User: Residues are counted straight along each chain. The target, an HMA domain-containing protein from Lacinutrix, is: MKAIVISKNAKEYTFIKDCIANTKGVSNLEVDIINNKFIFDFSTHNIIEGLREKLIAFGFVVEFIY
The starting nanobody is: QVKLEESGGGLVQAGGSLRLSCAASGRTDDIFIIGWFRQTPGKERELVAAIFIRTDTTHYADSVKGRFTISRDNAKSTVYLQMNSLKPEDTAVYYCAAIGDDETSYYWGPGTQVTVSS

This is the structural model for those sequences.
């Protein structure tokens, strides 16, 4: 399954990238810096819910498309 | 459960240094991220530094890059924030935080005050 994360805060892209890359069940992460998009494959919907919770806990404003 | 306790805060002159410690106890084997946030009155908490336990990858806010260093000891139960070249704008309550790999576990310490005088 494929997901896109869009960030409102472009200056924090390296943290968001690293957070996604370190999440179990995520693979093939591609970063579109110009559009603040993070594109990746994920194995279960629980992974997306967990990733959303982690990013919100650190104060990021993000949108998930999957 | 994980318990976090910060120490090492205090009053320091601009240009000085402090080292914060975050002691983690309890079920620490499932931690995904541990890091430091700071908050000034009337503002939202902001990320300062984080370490990803699986890879030891570090992340820093742009405002502290080159001045602050996050690390952890070999036992991986204590995380440090070495703060050098401190500025008055670094004045805040500093919180240690941990997020578990189980997606629902969030832990925050009580906070330690850092005050940088000009």
């Amino acid at each position: 399954m494929k997901a896109i994360v869009i960030s409102k805060n472009a200056k924090e892209y390296t943290f968001i990238k690293d957070c996604i890359a370190n999440t179990k069940g995520v693979s093939n992460l591609e970063v579109d810096i110009i559009n603040n998009k993070f594109i990746f494959d994920f194995s279960t919907h629980n992974i997306i819910e967990g990733l959303r919770e982690k990013l919100i806990a650190f104060g990021f404003v993000v949108e998930f498309i999957y | 459960q994980v318990k976090l306790e910060e120490s090492g805060g205090g009053l320091v002159q601009a240009g000085g240094s402090l080292r914060l410690s975050c002691a983690a106890s309890g079920r620490t084997d499932d931690i995904f991220i541990i890091g430091w946030f700071r908050q000034t009155p009337g503002k939202e908490r902001e990320l300062v530094a984080a370490i990803f336990i699986r890879t030891d990858t570090t992340h820093y806010a742009d405002s502290v890059k080159g001045r602050f260093t996050i690390s952890r000891d070999n036992a991986k139960s204590t995380v440090y924030l070495q703060m050098n070249s401190l500025k008055p704008e670094d004045t805040a309550v500093y919180y240690c935080a941990a997020i578990g790999d189980d997606e629902t576990s969030y832990y925050w310490g009580p906070g330690t005050q850092v005050t940088v005088s000009s």
Where do they meet?

Reply: On a mostly helical face of the target. The nanobody's F52 lies across the target's F15, D18, C19 and N22, while F32 reaches C19, N22 and K54. I33, I99 and the framework residues F37 and L47 gather around the target's F58. H59 hydrogen-bonds to E12 and rests on F15. All of this is modelled: both the structures and the binding effects are computed, not measured, and could be wrong.

User: The first step makes three replacements: F52->W, T58->K and D101->E. What happens?

Reply: F52 covers the four helix residues just named, T58 has no steady partner, and D101 grazes the target's K54. The trio ranks worse than the parent, so the start stays. The model settles on no clear placement for the new side chains. Tryptophan may be too large for F52's place, but the three effects can't be separated.

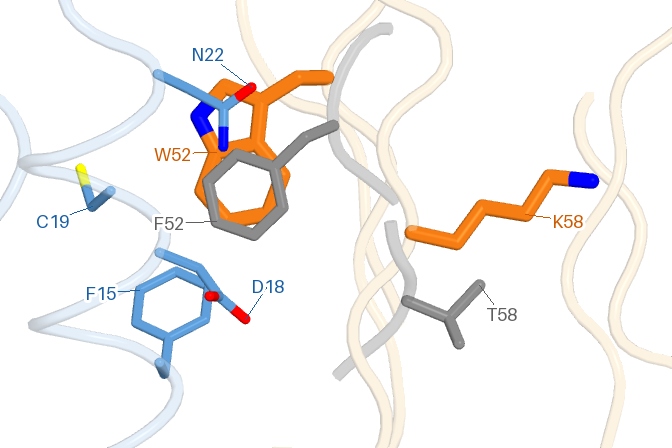
Close-up of F52->W and T58->K, old side chains gray and new ones orange, beside the target's F15, D18, C19 and N22 in blue. Here and below, any dashes link polar atoms that lie close in one sampled model; only those that persist from model to model count as bonds in the text.

User: Next, I33->M alone?

Reply: I33 sits against the target's F58. The predicted binding is about level with the parent's, which is kept. No reliable new contacts emerge, but both side chains are greasy and similar in size, which may be why little changes.

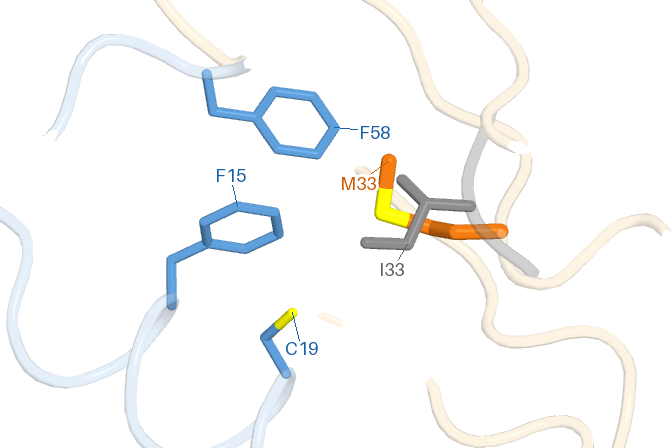
I33->M near the target's F15, C19 and F58.

User: And D101->L?

Reply: D101 only brushes the target's K54, yet this replacement is predicted to weaken binding, and the parent stays. The new pose is unclear. A likely reason is charge: leucine gives up an acid beside a lysine.

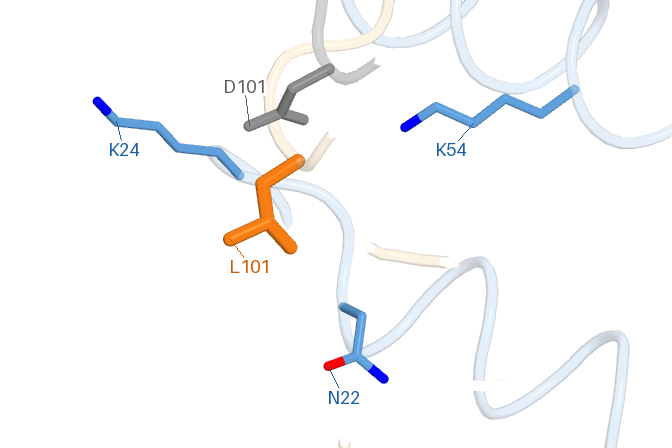
D101->L near the target's N22, K24 and K54.

User: Back at position 52, what does F52->L do?

Reply: F52 spans the target's F15, D18, C19 and N22. With leucine, the modelled interaction gets far stronger, and this design becomes the parent. L52 keeps F15, D18 and C19 but gives up N22. Nearby, I33 gains C19, A50 gains F58 and T57 gains F15, while H59 loses its hydrogen bond to E12. The smaller greasy side chain probably lets its neighbours settle closer.

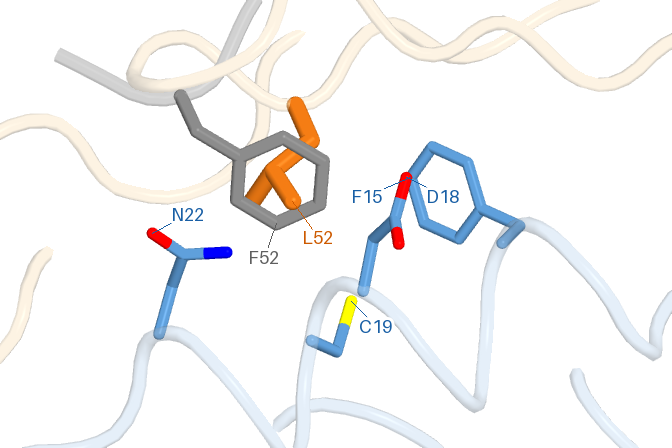
F52->L over the target's F15, D18, C19 and N22.

User: What if that leucine becomes charged, L52->R?

Reply: L52 rests on the target's F15, D18 and C19. The replacement is predicted to destabilize the complex badly, so the parent stands. No trustworthy pose comes out. Arginine could in principle attract D18, but burying its charge beside F15 and C19 is probably costly.

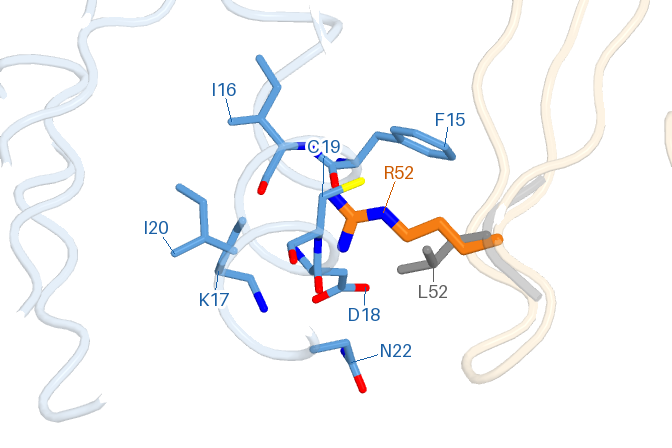
L52->R, laid onto the earlier design's pose, near the target's F15, D18, C19 and N22.

User: Now three together: T55->A, G100->L and D101->S?

Reply: T55 skims the target's D18 and N22, G100 skims K54, and D101 holds K54 through a backbone hydrogen bond. The set ranks worse and is dropped. A55 now sits on D18, L100 still only skims K54, and S101 keeps the backbone bond. F32 gains N22 and T104 bonds to E53, but I33 loses C19. Losing the aspartate's charge near K54 may contribute, though the trio hides each share.

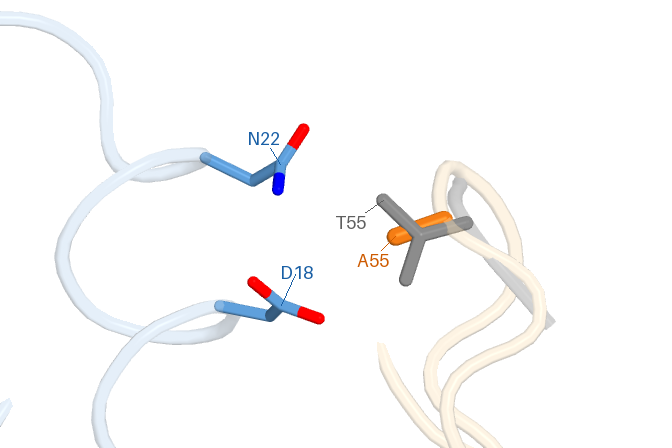
T55->A beside the target's D18 and N22.

User: A98->L?

Reply: A98 lightly meets the target's F58. A predicted loss follows, and the parent remains. L98 makes no more of F58 than alanine did, so the extra bulk is probably crowding rather than helping.

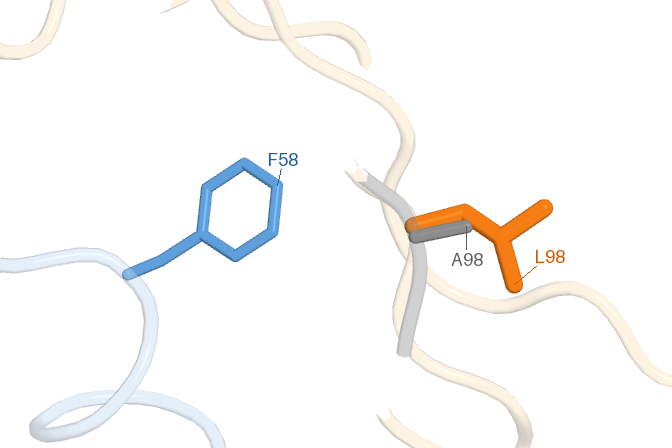
A98->L beside the target's F58.

User: I51->D with R54->H?

Reply: I51 touches the edge of the target's F15, and R54 the edge of N22. Predicted binding hardly moves, and the parent is kept. D51 stays at F15's edge, H54 has no steady partner, and I33 lets go of C19. Both positions had little contact to lose, which may explain the flat result.

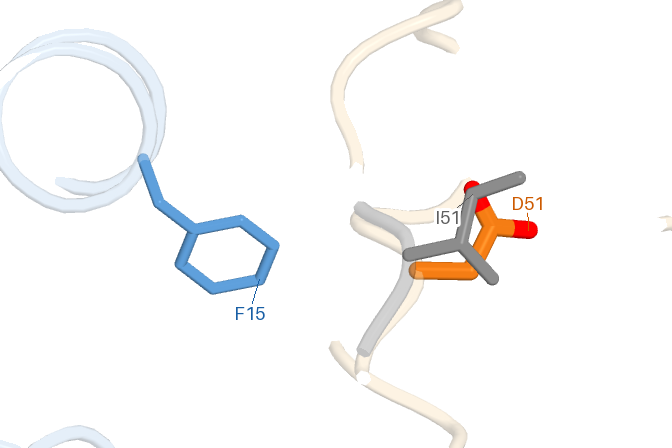
I51->D near the target's F15.

User: Another trio: I33->M, I99->A and T104->S?

Reply: I33 lies on the target's F15, C19 and F58, I99 on K54 and F58, and T104 has no steady partner. Together they are predicted to strengthen binding, and the trio is carried forward. M33 trades C19 for K54, A99 keeps both of its partners, and S104 hydrogen-bonds to E53. Y106 also bonds to the backbone of E53 and K54, while A50 leaves F58. The new polar contacts may help, but no single replacement can take the credit.

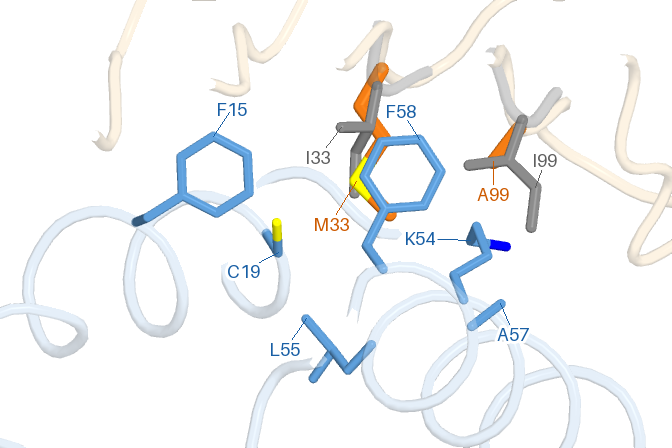
I33->M and I99->A near the target's F15, C19, K54 and F58.

User: From that parent, T57->W, H59->L and S104->H?

Reply: T57 touches the target's T14, F15 and D18 and hydrogen-bonds to D18. H59 lies on E12, F15 and F60, and S104 bonds to E53. The modelled interaction gets much weaker, so the parent holds. W57 loses D18, L59 swaps E12 for K11, and H104 has no steady partner. The lost polar contacts with D18 and E53 are a plausible cause, shared across the trio.

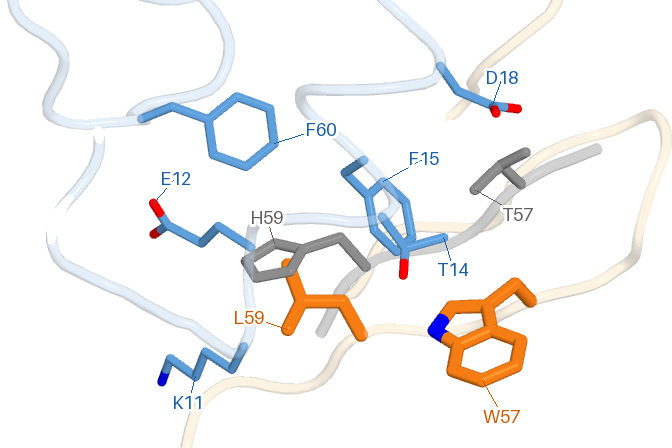
T57->W and H59->L near the target's E12, F15, D18 and F60.

User: G35->N, H59->P and A98->S?

Reply: G35 and A98 each lie at the fringe of the target's F58, and H59 rests on E12, F15 and F60. This combination ranks far worse, leaving the parent in place. The new pose can't be trusted. Proline can't replace histidine's polar ring, which probably matters, but the other two changes may hurt as well.

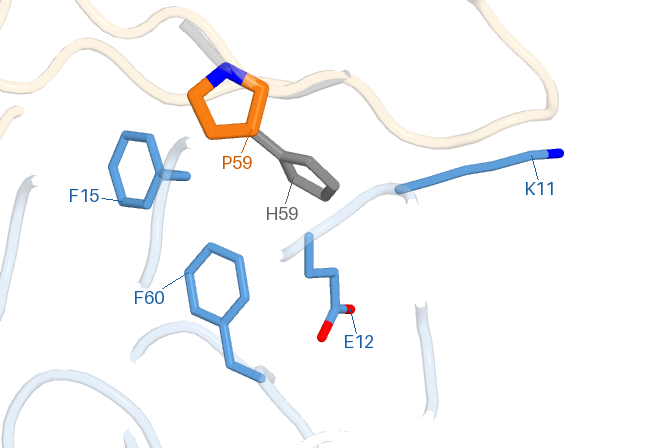
H59->P, laid onto the earlier design's pose, near the target's E12, F15 and F60.

User: E103->G by itself?

Reply: E103 has no steady contact here. The replacement makes no real difference to predicted binding, and the parent stays. G103 glances off the target's G50 and E53. A50 gains F58, while S104 loses its bond to E53 and Y106 its packing there. Removing a side chain that held nothing probably costs little.

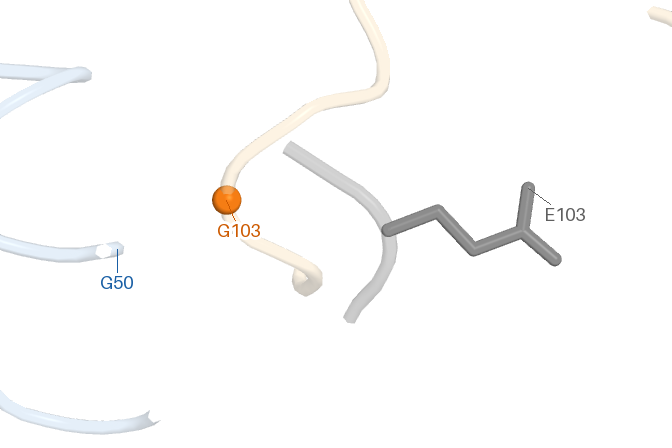
E103->G near the target's G50, with the old binder laid onto the new pose.

User: The same E103->G, now with I34->M and I53->W?

Reply: I34 just reaches the target's F58; I53 and E103 have no steady partner. The set is predicted to weaken binding and is not kept. M34 still just reaches F58, W53 finds nothing, and G103 comes near K54. A50 gains F58 as A99 loses it. Since E103->G alone was neutral, suspicion falls on the other two, but the contacts don't say why.

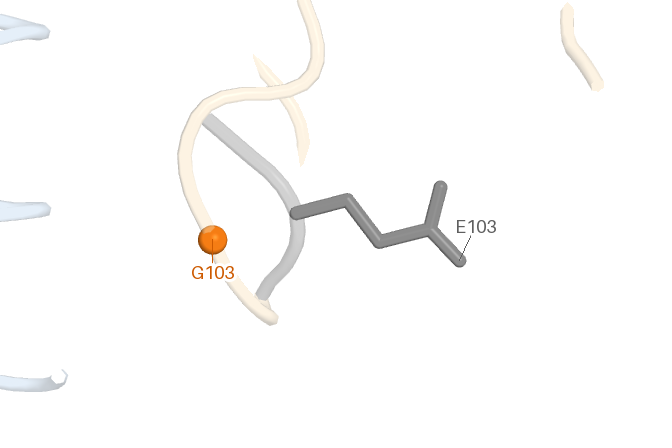
E103->G, with no target residue close enough to be drawn.

User: T55->A with Y106->T?

Reply: T55 skirts the target's D18 and N22. Y106 is busier: it hydrogen-bonds to the backbone of E53 and K54 and lies against both, plus A57. The pair is predicted to stabilize the complex and becomes the parent. T106 keeps only slight contact with A57 and F58, A55 stays near N22, and L52 gains N22. The contacts don't explain a gain after the tyrosine gives up so much.

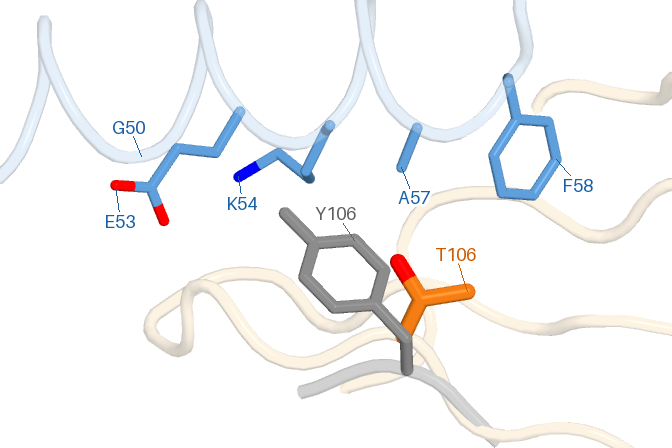
Y106->T near the target's E53, K54, A57 and F58.

User: G35->F and A55->N?

Reply: G35 is at the margin of the target's F58, and A55 of N22. The pair brings a large predicted loss, and the parent stays. F35 does land on F15 and F58, but N55 touches nothing steadily, F32 leaves K54, and M33 leaves K54 and F58 for D18. D101 gains K24, and D102's backbone bonds to K54. A bulky ring in place of glycine probably displaces its neighbours.

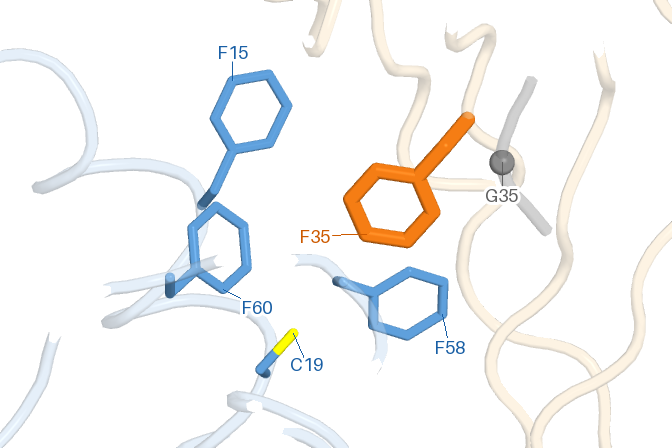
G35->F near the target's F15, C19, F58 and F60.

User: F32->I and D101->T?

Reply: F32 covers the target's C19, N22 and K54, and D101 makes its backbone hydrogen bond to K54. Predicted binding drops sharply, and the parent is retained. I32 holds only K54, T101 loses the backbone bond, and L52 loses N22. Isoleucine, smaller and not aromatic, probably covers too little, though D101->T may share the blame.

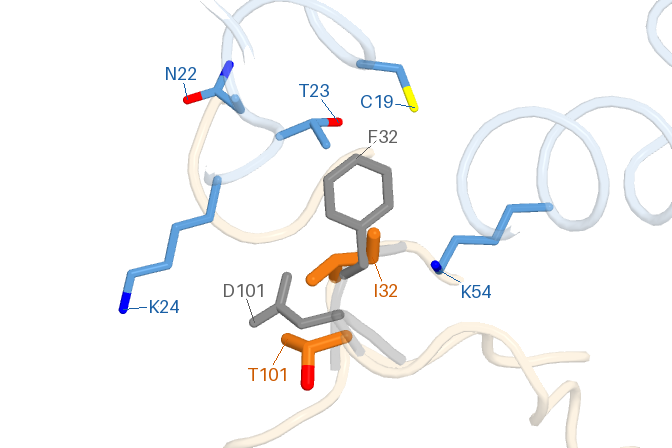
F32->I and D101->T near the target's C19, N22 and K54.

User: E103->G again, on the current parent?

Reply: E103 now makes faint contact with the target's K54. The two designs rank about the same, so the parent stays. G103 lies near G50, E53 and K54 without gripping any of them. Any attraction between glutamate and the lysine seems too weak to matter here.

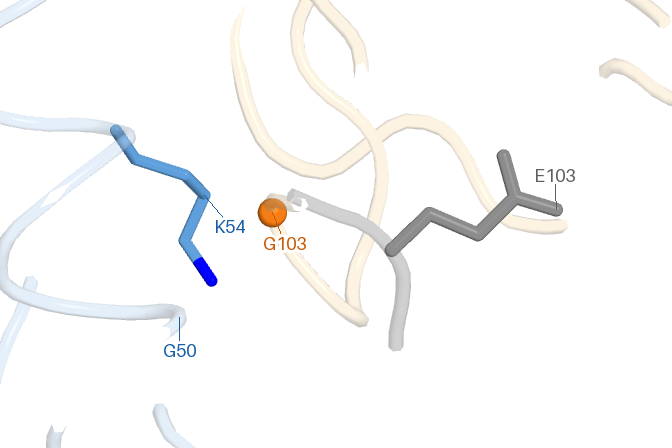
E103->G near the target's G50 and K54.

User: L52->P with A98->Q?

Reply: L52 lies on the target's F15, D18, C19 and N22, and A98 just meets F58. The pair is predicted to weaken binding severely and is rejected. P52 keeps only F15, and Q98 still just meets F58. F32 trades N22 for L51, while R54 reaches N22 and A55 reaches D18. Proline probably covers too little of the patch, though glutamine's part is unknown.

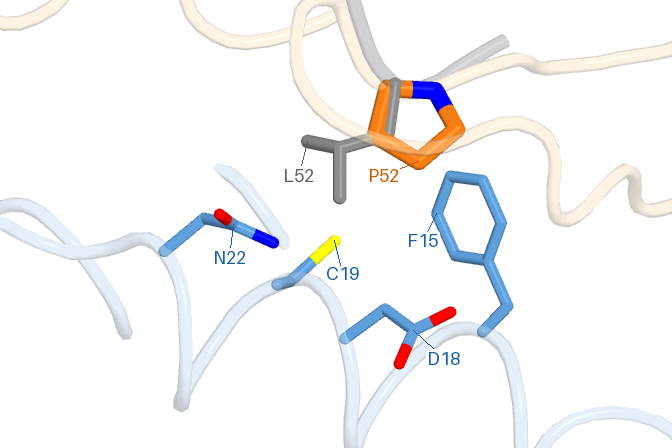
L52->P over the target's F15, D18, C19 and N22.

User: Which design is best overall?

Reply: The parent that came from T55->A with Y106->T, predicted to bind far better than the start. It carries F52->L, I33->M, I99->A, T104->S, T55->A and Y106->T: QVKLEESGGGLVQAGGSLRLSCAASGRTDDIFMIGWFRQTPGKERELVAAILIRADTTHYADSVKGRFTISRDNAKSTVYLQMNSLKPEDTAVYYCAAAGDDESSTYWGPGTQVTVSS

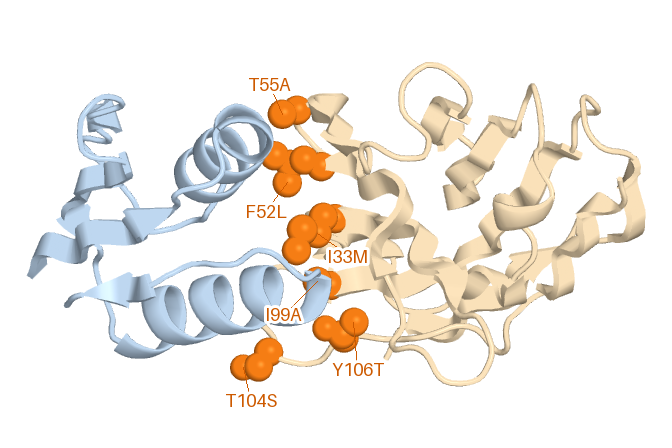
The whole final complex, target pale blue and binder pale orange, with the side chains that differ from the start as orange spheres.

User: So what does this target want from a binder?

Reply: The predictions favor a snug, greasy centre with polar contacts around it. Position 52 matters most clearly: leucine suits the target's F15, D18, C19 and N22, while arginine fails alone and tryptophan and proline fail in company. Position 32 seems to want phenylalanine over C19, N22 and K54. Position 33 accepts isoleucine or methionine.

Around the target's F58, small residues look safest: glycine at 35 and alanine at 98, where leucine alone already hurts. Alanine also works at 99, within a winning trio.

At the rim, keep T57 for D18, H59 for E12, F15 and F60, and S104 for E53, though the evidence for each comes from combined changes. Keep aspartate at 101 beside K54; leucine there loses on its own. Position 103 looks free to vary. Above all, avoid charge at 52 and added bulk at 98.